Residue changes in a minibinder against a bacterial OB-fold protein

The starting design is an 89-residue helical minibinder that lies across the β-strands and neighbouring loops of its target, a bacterial Zn-ribbon domain-containing OB-fold protein. All structures and binding effects described here are computed, not measured.

Target: MAVRFNQRYAQYFFEPVAESFEEEHWNAIKRRELVFQRCAKCETWLHPPRPMCYKCHSYDLEWVKSSGRGKIYSWVTFTREANPFYRIPYEVVLVEMDDEKGVRFISNMAEGNAEDLYIGMPVELVWVDVTKEQPLPMFRPAK

Starting design: GFRARVRRRLRRIFGALESGRVRSMADVELAVERELAADPDVDEDERRAVEFIAMYVAAVQLGAPFPAPPEAEGMTPEELIDRALENLR

Co-folded model of the target and the binder:
Amino acid sequence: MAVRFNQRYAQYFFEPVAESFEEEHWNAIKRRELVFQRCAKCETWLHPPRPMCYKCHSYDLEWVKSSGRGKIYSWVTFTREANPFYRIPYEVVLVEMDDEKGVRFISNMAEGNAEDLYIGMPVELVWVDVTKEQPLPMFRPAK
Amino acid sequence: GFRARVRRRLRRIFGALESGRVRSMADVELAVERELAADPDVDEDERRAVEFIAMYVAAVQLGAPFPAPPEAEGMTPEELIDRALENLR
Repeated sequence: MAVRFNQRYAQYFFEPVAESFEEEHWNAIKRRELVFQRCAKCETWLHPPRPMCYKCHSYDLEWVKSSGRGKIYSWVTFTREANPFYRIPYEVVLVEMDDEKGVRFISNMAEGNAEDLYIGMPVELVWVDVTKEQPLPMFRPAK
Repeated sequence: GFRARVRRRLRRIFGALESGRVRSMADVELAVERELAADPDVDEDERRAVEFIAMYVAAVQLGAPFPAPPEAEGMTPEELIDRALENLR
């Protein structure tokens, strides 16, 4: 029986979070919600999670559910990963989110072919279960 | 050329981190922002490559938020940079 993802990655989701401002991102993932921070003062979107808005220095950050739509900003393809948790070829992608302006989210392609990827390719969120209890937000070609 | 310039910027970014270790994704993103803001005329392909590879290396060294390839275990930032440059599209 093939497991789609590395056991090391599953272990990361169970380790203590060092900062309280990161907790809701991961709690939302367990609910199959992708959330990003948005400053309530200046409306700047923030990712990775931070304790303070880098633009206006406000601490008033709210968690807002993402549309899950984006475009490939950049990627690398690995073809030599002999890991039973991955389908080869396997990609690491940086996705520029459509509605969360300025947010770039690093993830994987769960579907599609490595050779079809291009900068600006529309992608959409898909949930992939690493375990029965731990989904991860990944991407597939839109439509 | 292009790869040499990208590698040089990435070495500055990771060399500027205290202790030479990645402590958080946000710290690396800040270092990238500072490096690129110092040269606003950097071409878009170079900017894109620096932004991606820095985040990739940081994520691999933190073991999150995505599954790291097993072959990357124990690699230095410089080795990860070189691997990513070889595979960048």

The binder's helix 2 meets a target loop at Pro48 and Arg50. Helix 3 runs over the strands, placing binder Arg48 and Glu51 at target Tyr73, and binder Phe52 and Tyr56 around target Val92. The proline-rich loop that follows reaches target Tyr9, Trp26 and Ile106, while the binder's C-terminal end lies by target Trp75 and Val76.

Step 1. M55L, in helix 3, is predicted to diminish binding. Binder Met55 rests against target Pro48, and with leucine the complex cannot be modelled reliably. Both side chains are hydrophobic, so the cause may be shape: branched leucine lacks the reach and flexibility of methionine. The starting design is retained.

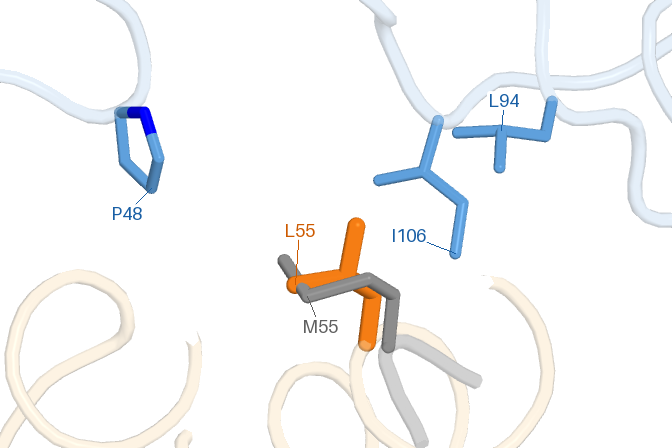
M55L near target Pro48, Leu94 and Ile106, with the old side chain gray, the new one orange and target residues blue. Only one of the repeated predictions is pictured each time, with dashes for its possible hydrogen bonds; only those that persist from model to model count as bonds in the text.

Step 2. With F52H, also in helix 3, the modelled interaction gets much weaker. Binder Phe52 covers a mostly nonpolar patch formed by target Ser74, Trp75, Val76, Val92, Val93 and Leu94, and the histidine variant has no dependable placement. Burying polar ring nitrogens there probably costs hydration that the patch cannot repay. The change is dropped.

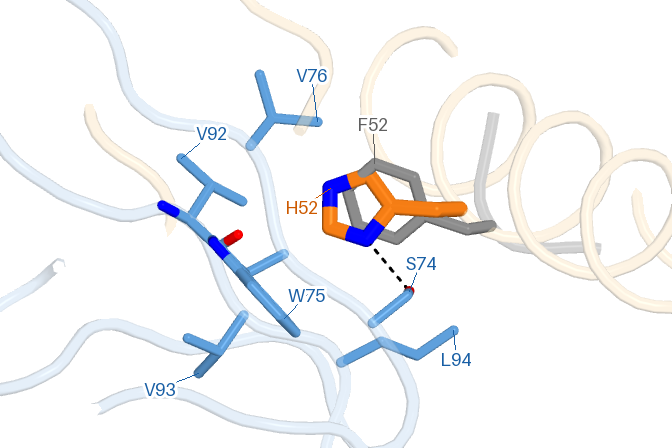
F52H beside target Ser74, Trp75, Val76 and Val92 to Leu94.

Step 3. E29D/A68P, in helix 2 and the proline-rich loop, is predicted to boost binding. The shorter Asp29 keeps the glutamate's contact with target Pro48 and its salt bridge to Arg50. Pro68, like the alanine, only grazes target Tyr90, and now brushes Tyr12 too. Binder Pro69 gains contact with target Phe78 and binder Leu88 with Val76, while binder Pro65 loses Ile106. Proline may stiffen the loop usefully, but neither change can be credited alone. Both enter the best design so far.

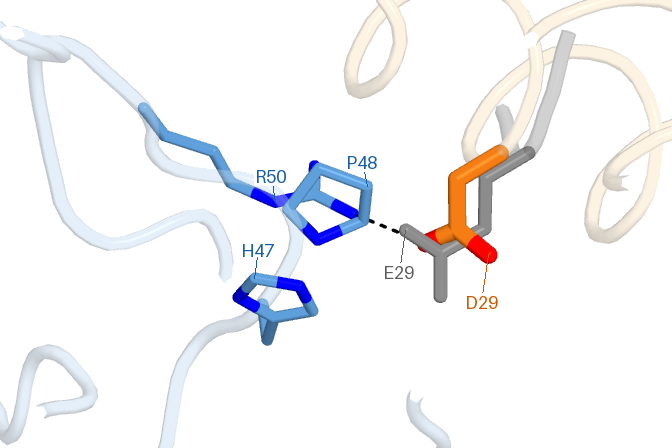
E29D beside target His47, Pro48 and Arg50.

Step 4. L88Y, near the binder's C-terminus, makes the modelled interaction stronger. Leu88 leans on target Val76; tyrosine preserves that contact and adds a hydrogen bond to target Ser74. A ring tipped with a hydroxyl suits a spot where nonpolar and polar groups adjoin, which plausibly explains the gain. Tyr88 is carried forward.

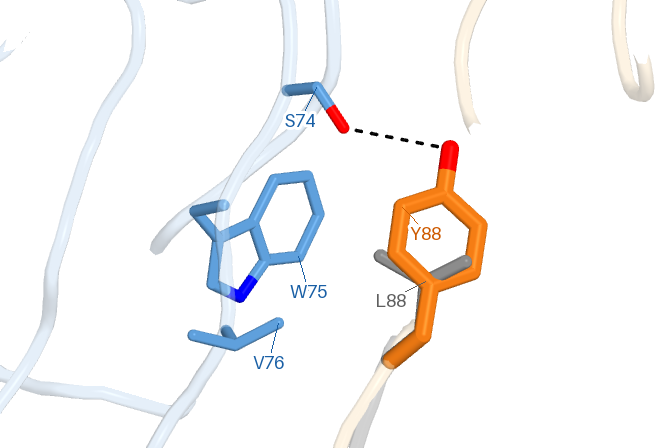
L88Y beside target Ser74, Trp75 and Val76.

Step 5. D29E/A64E, in helix 2 and the proline-rich loop, is predicted to diminish binding sharply. Glu29 holds the salt bridge to target Arg50 but loses Pro48. Ala64 sits lightly against target Phe13, Trp26 and Ile106, whereas Glu64 finds no lasting partner. Binder Pro65 gains target Phe13, and binder Pro67 loses Leu136. A charge beside these hydrophobic residues is the likelier culprit, since the starting design accommodates Glu29, but the effects are not separated. Neither change is kept.

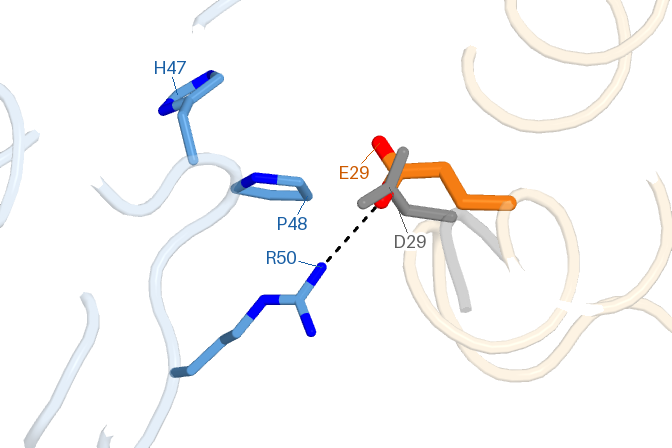
D29E beside target His47, Pro48 and Arg50.

Step 6. Under F52L, in helix 3, the modelled interaction gets stronger. Leucine retains phenylalanine's contacts with target Ser74, Trp75, Val76 and Val92, giving up Val93 and Leu94. Binder Glu51 shifts from target Tyr73 to Leu94, binder Glu44 takes up a hydrogen bond to Tyr73, and binder Arg48 trades its close fit against Ser74 for a backbone hydrogen bond. A smaller side chain that is still nonpolar may let the helix settle better. Leu52 joins the best design so far.

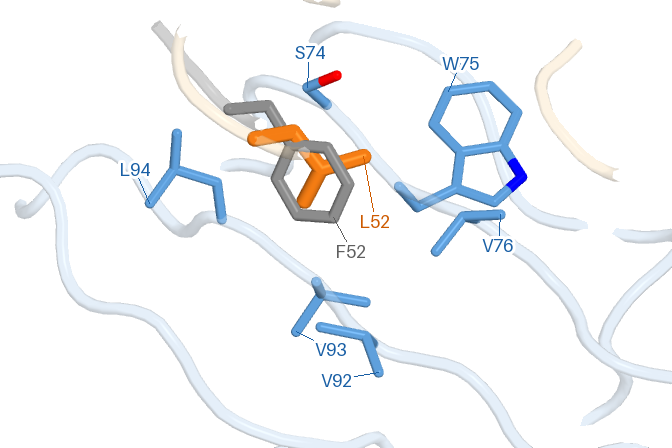
F52L beside target Ser74, Trp75, Val76 and Val92 to Leu94.

Step 7. L30Q, in helix 2, leaves predicted binding about the same. Leucine and glutamine both only skim target Arg50, so polarity seems to matter little at this edge. A backbone hydrogen bond from binder Pro68 to target Tyr9 disappears without evident cost. Leu30 stays.

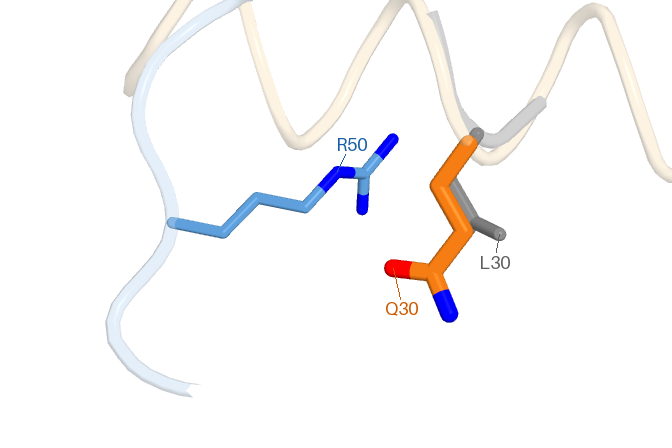
L30Q near target Arg50.

Step 8. L52E, in helix 3, makes the modelled interaction far weaker. Leu52 lies against target Ser74, Trp75, Val76 and Val92, and with glutamate no credible bound arrangement emerges. Burying a carboxylate there is probably very costly. Taken with the phenylalanine and histidine results, this suggests that the site needs hydrophobicity more than an aromatic ring. Leu52 is retained.

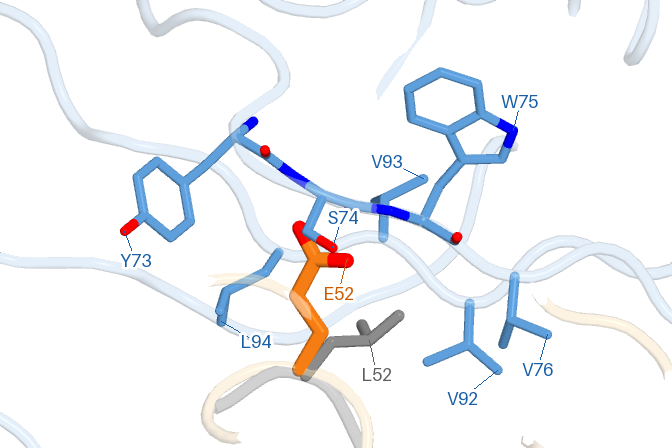
L52E, overlaid on the earlier design's pose, near target Tyr73 to Val76 and Val92 to Leu94.

Step 9. R48H, in helix 3, has no appreciable effect on predicted binding. Like arginine, histidine touches target Tyr73 and Ile119, hydrogen-bonds to the Tyr73 backbone and makes a backbone hydrogen bond with Ser74. Binder Glu51 replaces Glu44 as a partner for Tyr73. Arginine's length and charge therefore appear dispensable, but the change is not adopted.

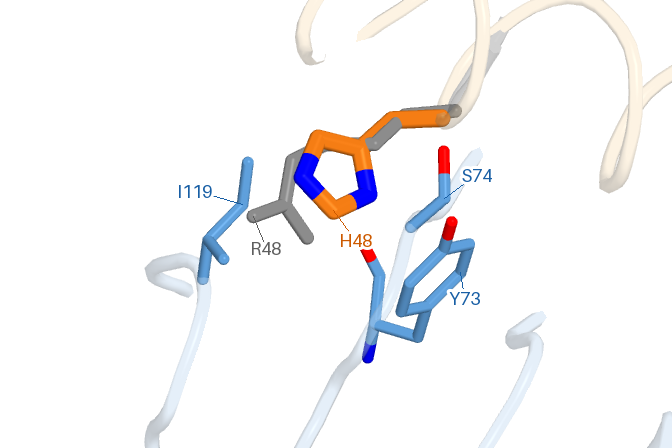
R48H beside target Tyr73, Ser74 and Ile119.

Step 10. With R83K, in helix 4, the modelled interaction holds steady. Binder Arg83 lies against target Phe78, close to the like charge of target Arg80. Lysine has only a glancing contact with Phe78 and no longer crowds Arg80, so lost packing and eased repulsion may cancel. Arg83 stays.

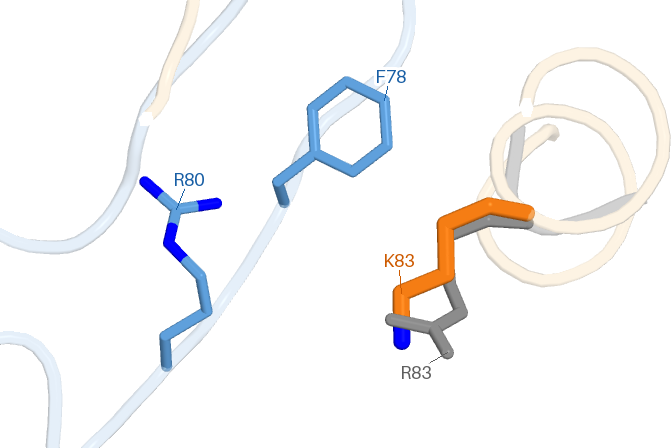
R83K near target Phe78 and Arg80.

Step 11. E44D, in helix 3, leaves predicted binding essentially unchanged. Glu44 hydrogen-bonds to target Tyr73, while the shorter aspartate makes no persistent contact. Binder Glu51 bonds to Tyr73 instead and leaves Leu94, which may compensate. Binder Pro67 also loses a backbone hydrogen bond to target Tyr90. Glu44 is retained.

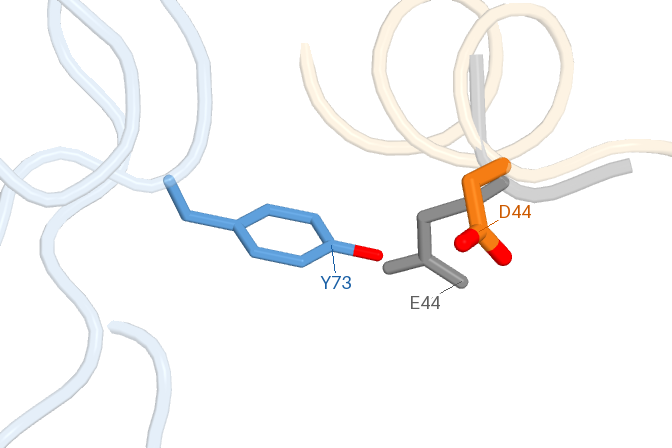
E44D near target Tyr73.

Step 12. R47Q, in helix 3, is neutral for the modelled interaction. Arg47 only brushes target Tyr73, whereas glutamine hydrogen-bonds to it. Binder Glu44 loses its own bond to that tyrosine, so the result looks like an exchange of partners with no net gain. The change is set aside.

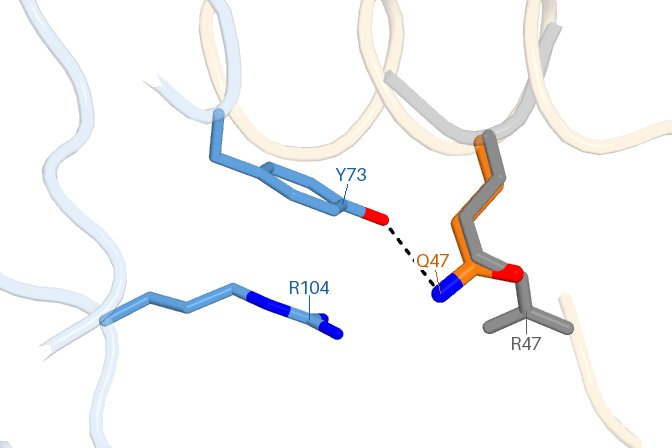
R47Q near target Tyr73 and Arg104.

Step 13. E44R reverses a charge in helix 3, and predicted binding stays level. Arginine gives up the glutamate's hydrogen bond to target Tyr73 and finds no stable replacement. As with aspartate, binder Glu51 moves from target Leu94 to Tyr73, suggesting that a neighbour can cover for position 44. Glu44 stays.

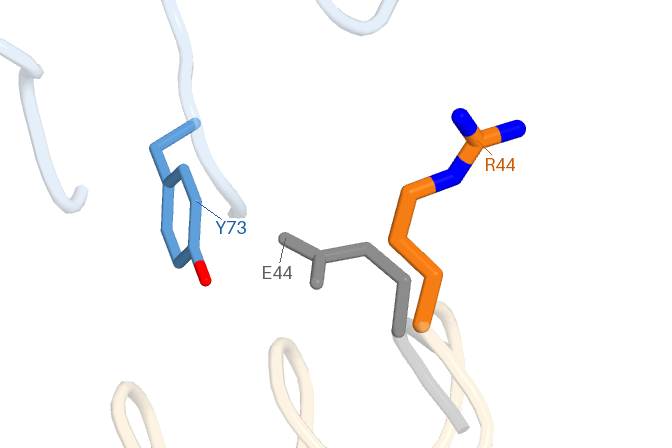
E44R near target Tyr73.

Step 14. With R47E, in helix 3, the modelled interaction is much as before. Both side chains sit at the fringe of target Tyr73, and the position appears indifferent to charge. The hydrogen bond from binder Glu44 to Tyr73 lapses, as do contacts of binder Ala64 with target Trp26 and binder Pro67 with Phe5, with no clear penalty. Arg47 is retained.

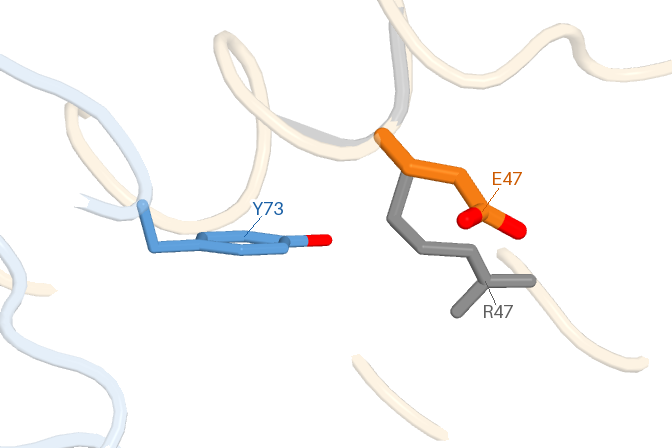
R47E near target Tyr73.

Step 15. E71D, in the proline-rich loop, makes no real difference to predicted binding. Glu71 passes lightly over target Phe78, Arg80 and Ala82, and aspartate grazes only Arg80. Neither forms a salt bridge, so shortening the side chain probably sacrifices little. The change is not kept.

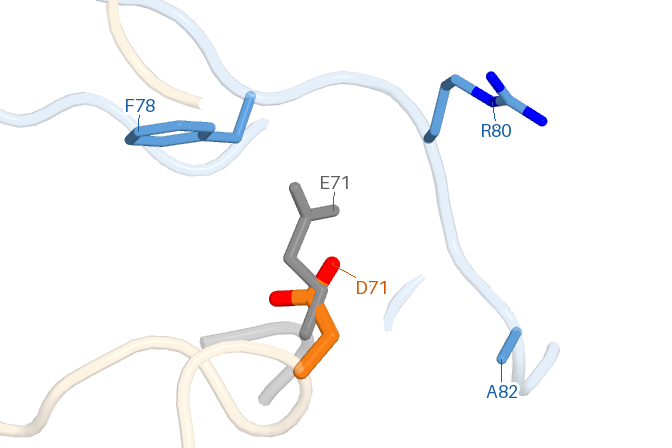
E71D near target Phe78, Arg80 and Ala82.

Step 16. Y56F, in helix 3, leaves the modelled interaction at about the same strength. Phenylalanine fits against target Phe78 and Val92 just as tyrosine does, and binder Glu71 draws closer to Phe78. The ring evidently supplies the contact, with little help from the hydroxyl. Tyr56 stays.

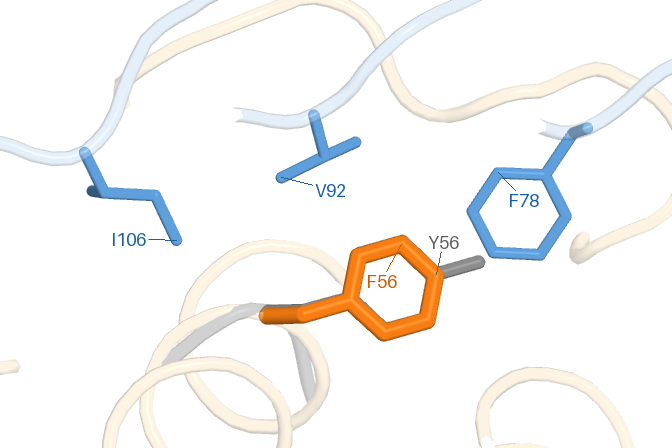
Y56F beside target Phe78, Val92 and Ile106.

Step 17. E73V, in the proline-rich loop, is predicted neither to boost nor to diminish binding. Valine nestles against target Tyr12, which glutamate only skims. Binder Pro70 also gains Tyr12, binder Phe66 gains Tyr90, and binder Gly63 forms a backbone hydrogen bond with target Phe14, while the Pro68 bond to Tyr9 is lost. The contacts do not explain why these additions bring no benefit. Glu73 is retained.

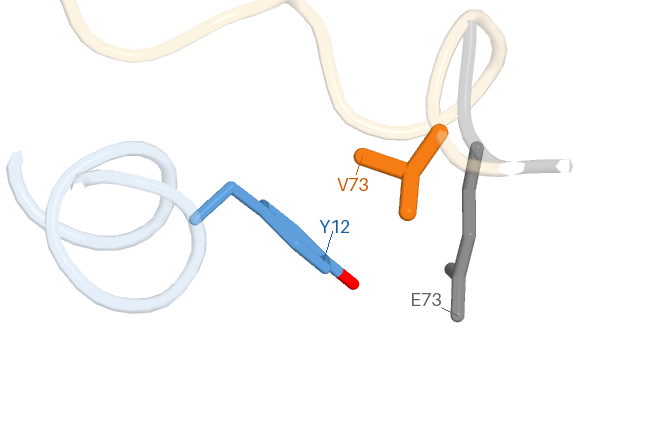
E73V beside target Tyr12.

The best design overall is the one from step 6, carrying E29D/F52L/A68P/L88Y. Its interface is modelled with confidence, and its predicted binding is far stronger than that of the starting design.

Final design: GFRARVRRRLRRIFGALESGRVRSMADVDLAVERELAADPDVDEDERRAVELIAMYVAAVQLGAPFPPPPEAEGMTPEELIDRALENYR

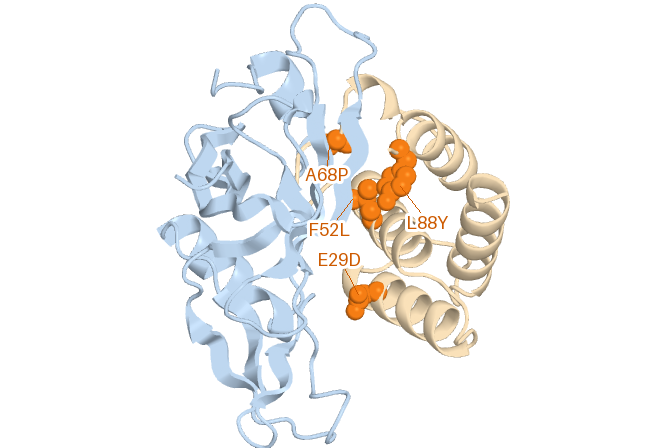
The final complex, with the target pale blue, the binder pale orange and side chains that differ from the start as orange spheres.

The predictions favor a hydrophobic centre on the target's strands. Binder position 52 needs a nonpolar side chain over target Val76 and Val92, with leucine preferred to phenylalanine. Position 55 favors methionine over leucine against target Pro48, and position 56 accepts tyrosine or phenylalanine against Phe78 and Val92. Binder residues 64 to 70, mostly prolines with Ala64 and Phe66, cover further nonpolar surface, including target Tyr9, Trp26, Tyr90 and Ile106.

Around this centre, the models favor tyrosine at binder position 88 for its hydrogen bond to target Ser74. They retain salt bridges from binder Asp29 to target Arg50 and from binder Glu51 to target Arg104, although Asp29 improves the prediction only as tested together with Pro68. Positions 30, 44, 47, 48, 71, 73 and 83 tolerate the substitutions tried without gaining from them. The changes to avoid are histidine or glutamate at 52, leucine at 55 and, less certainly, glutamate at 64.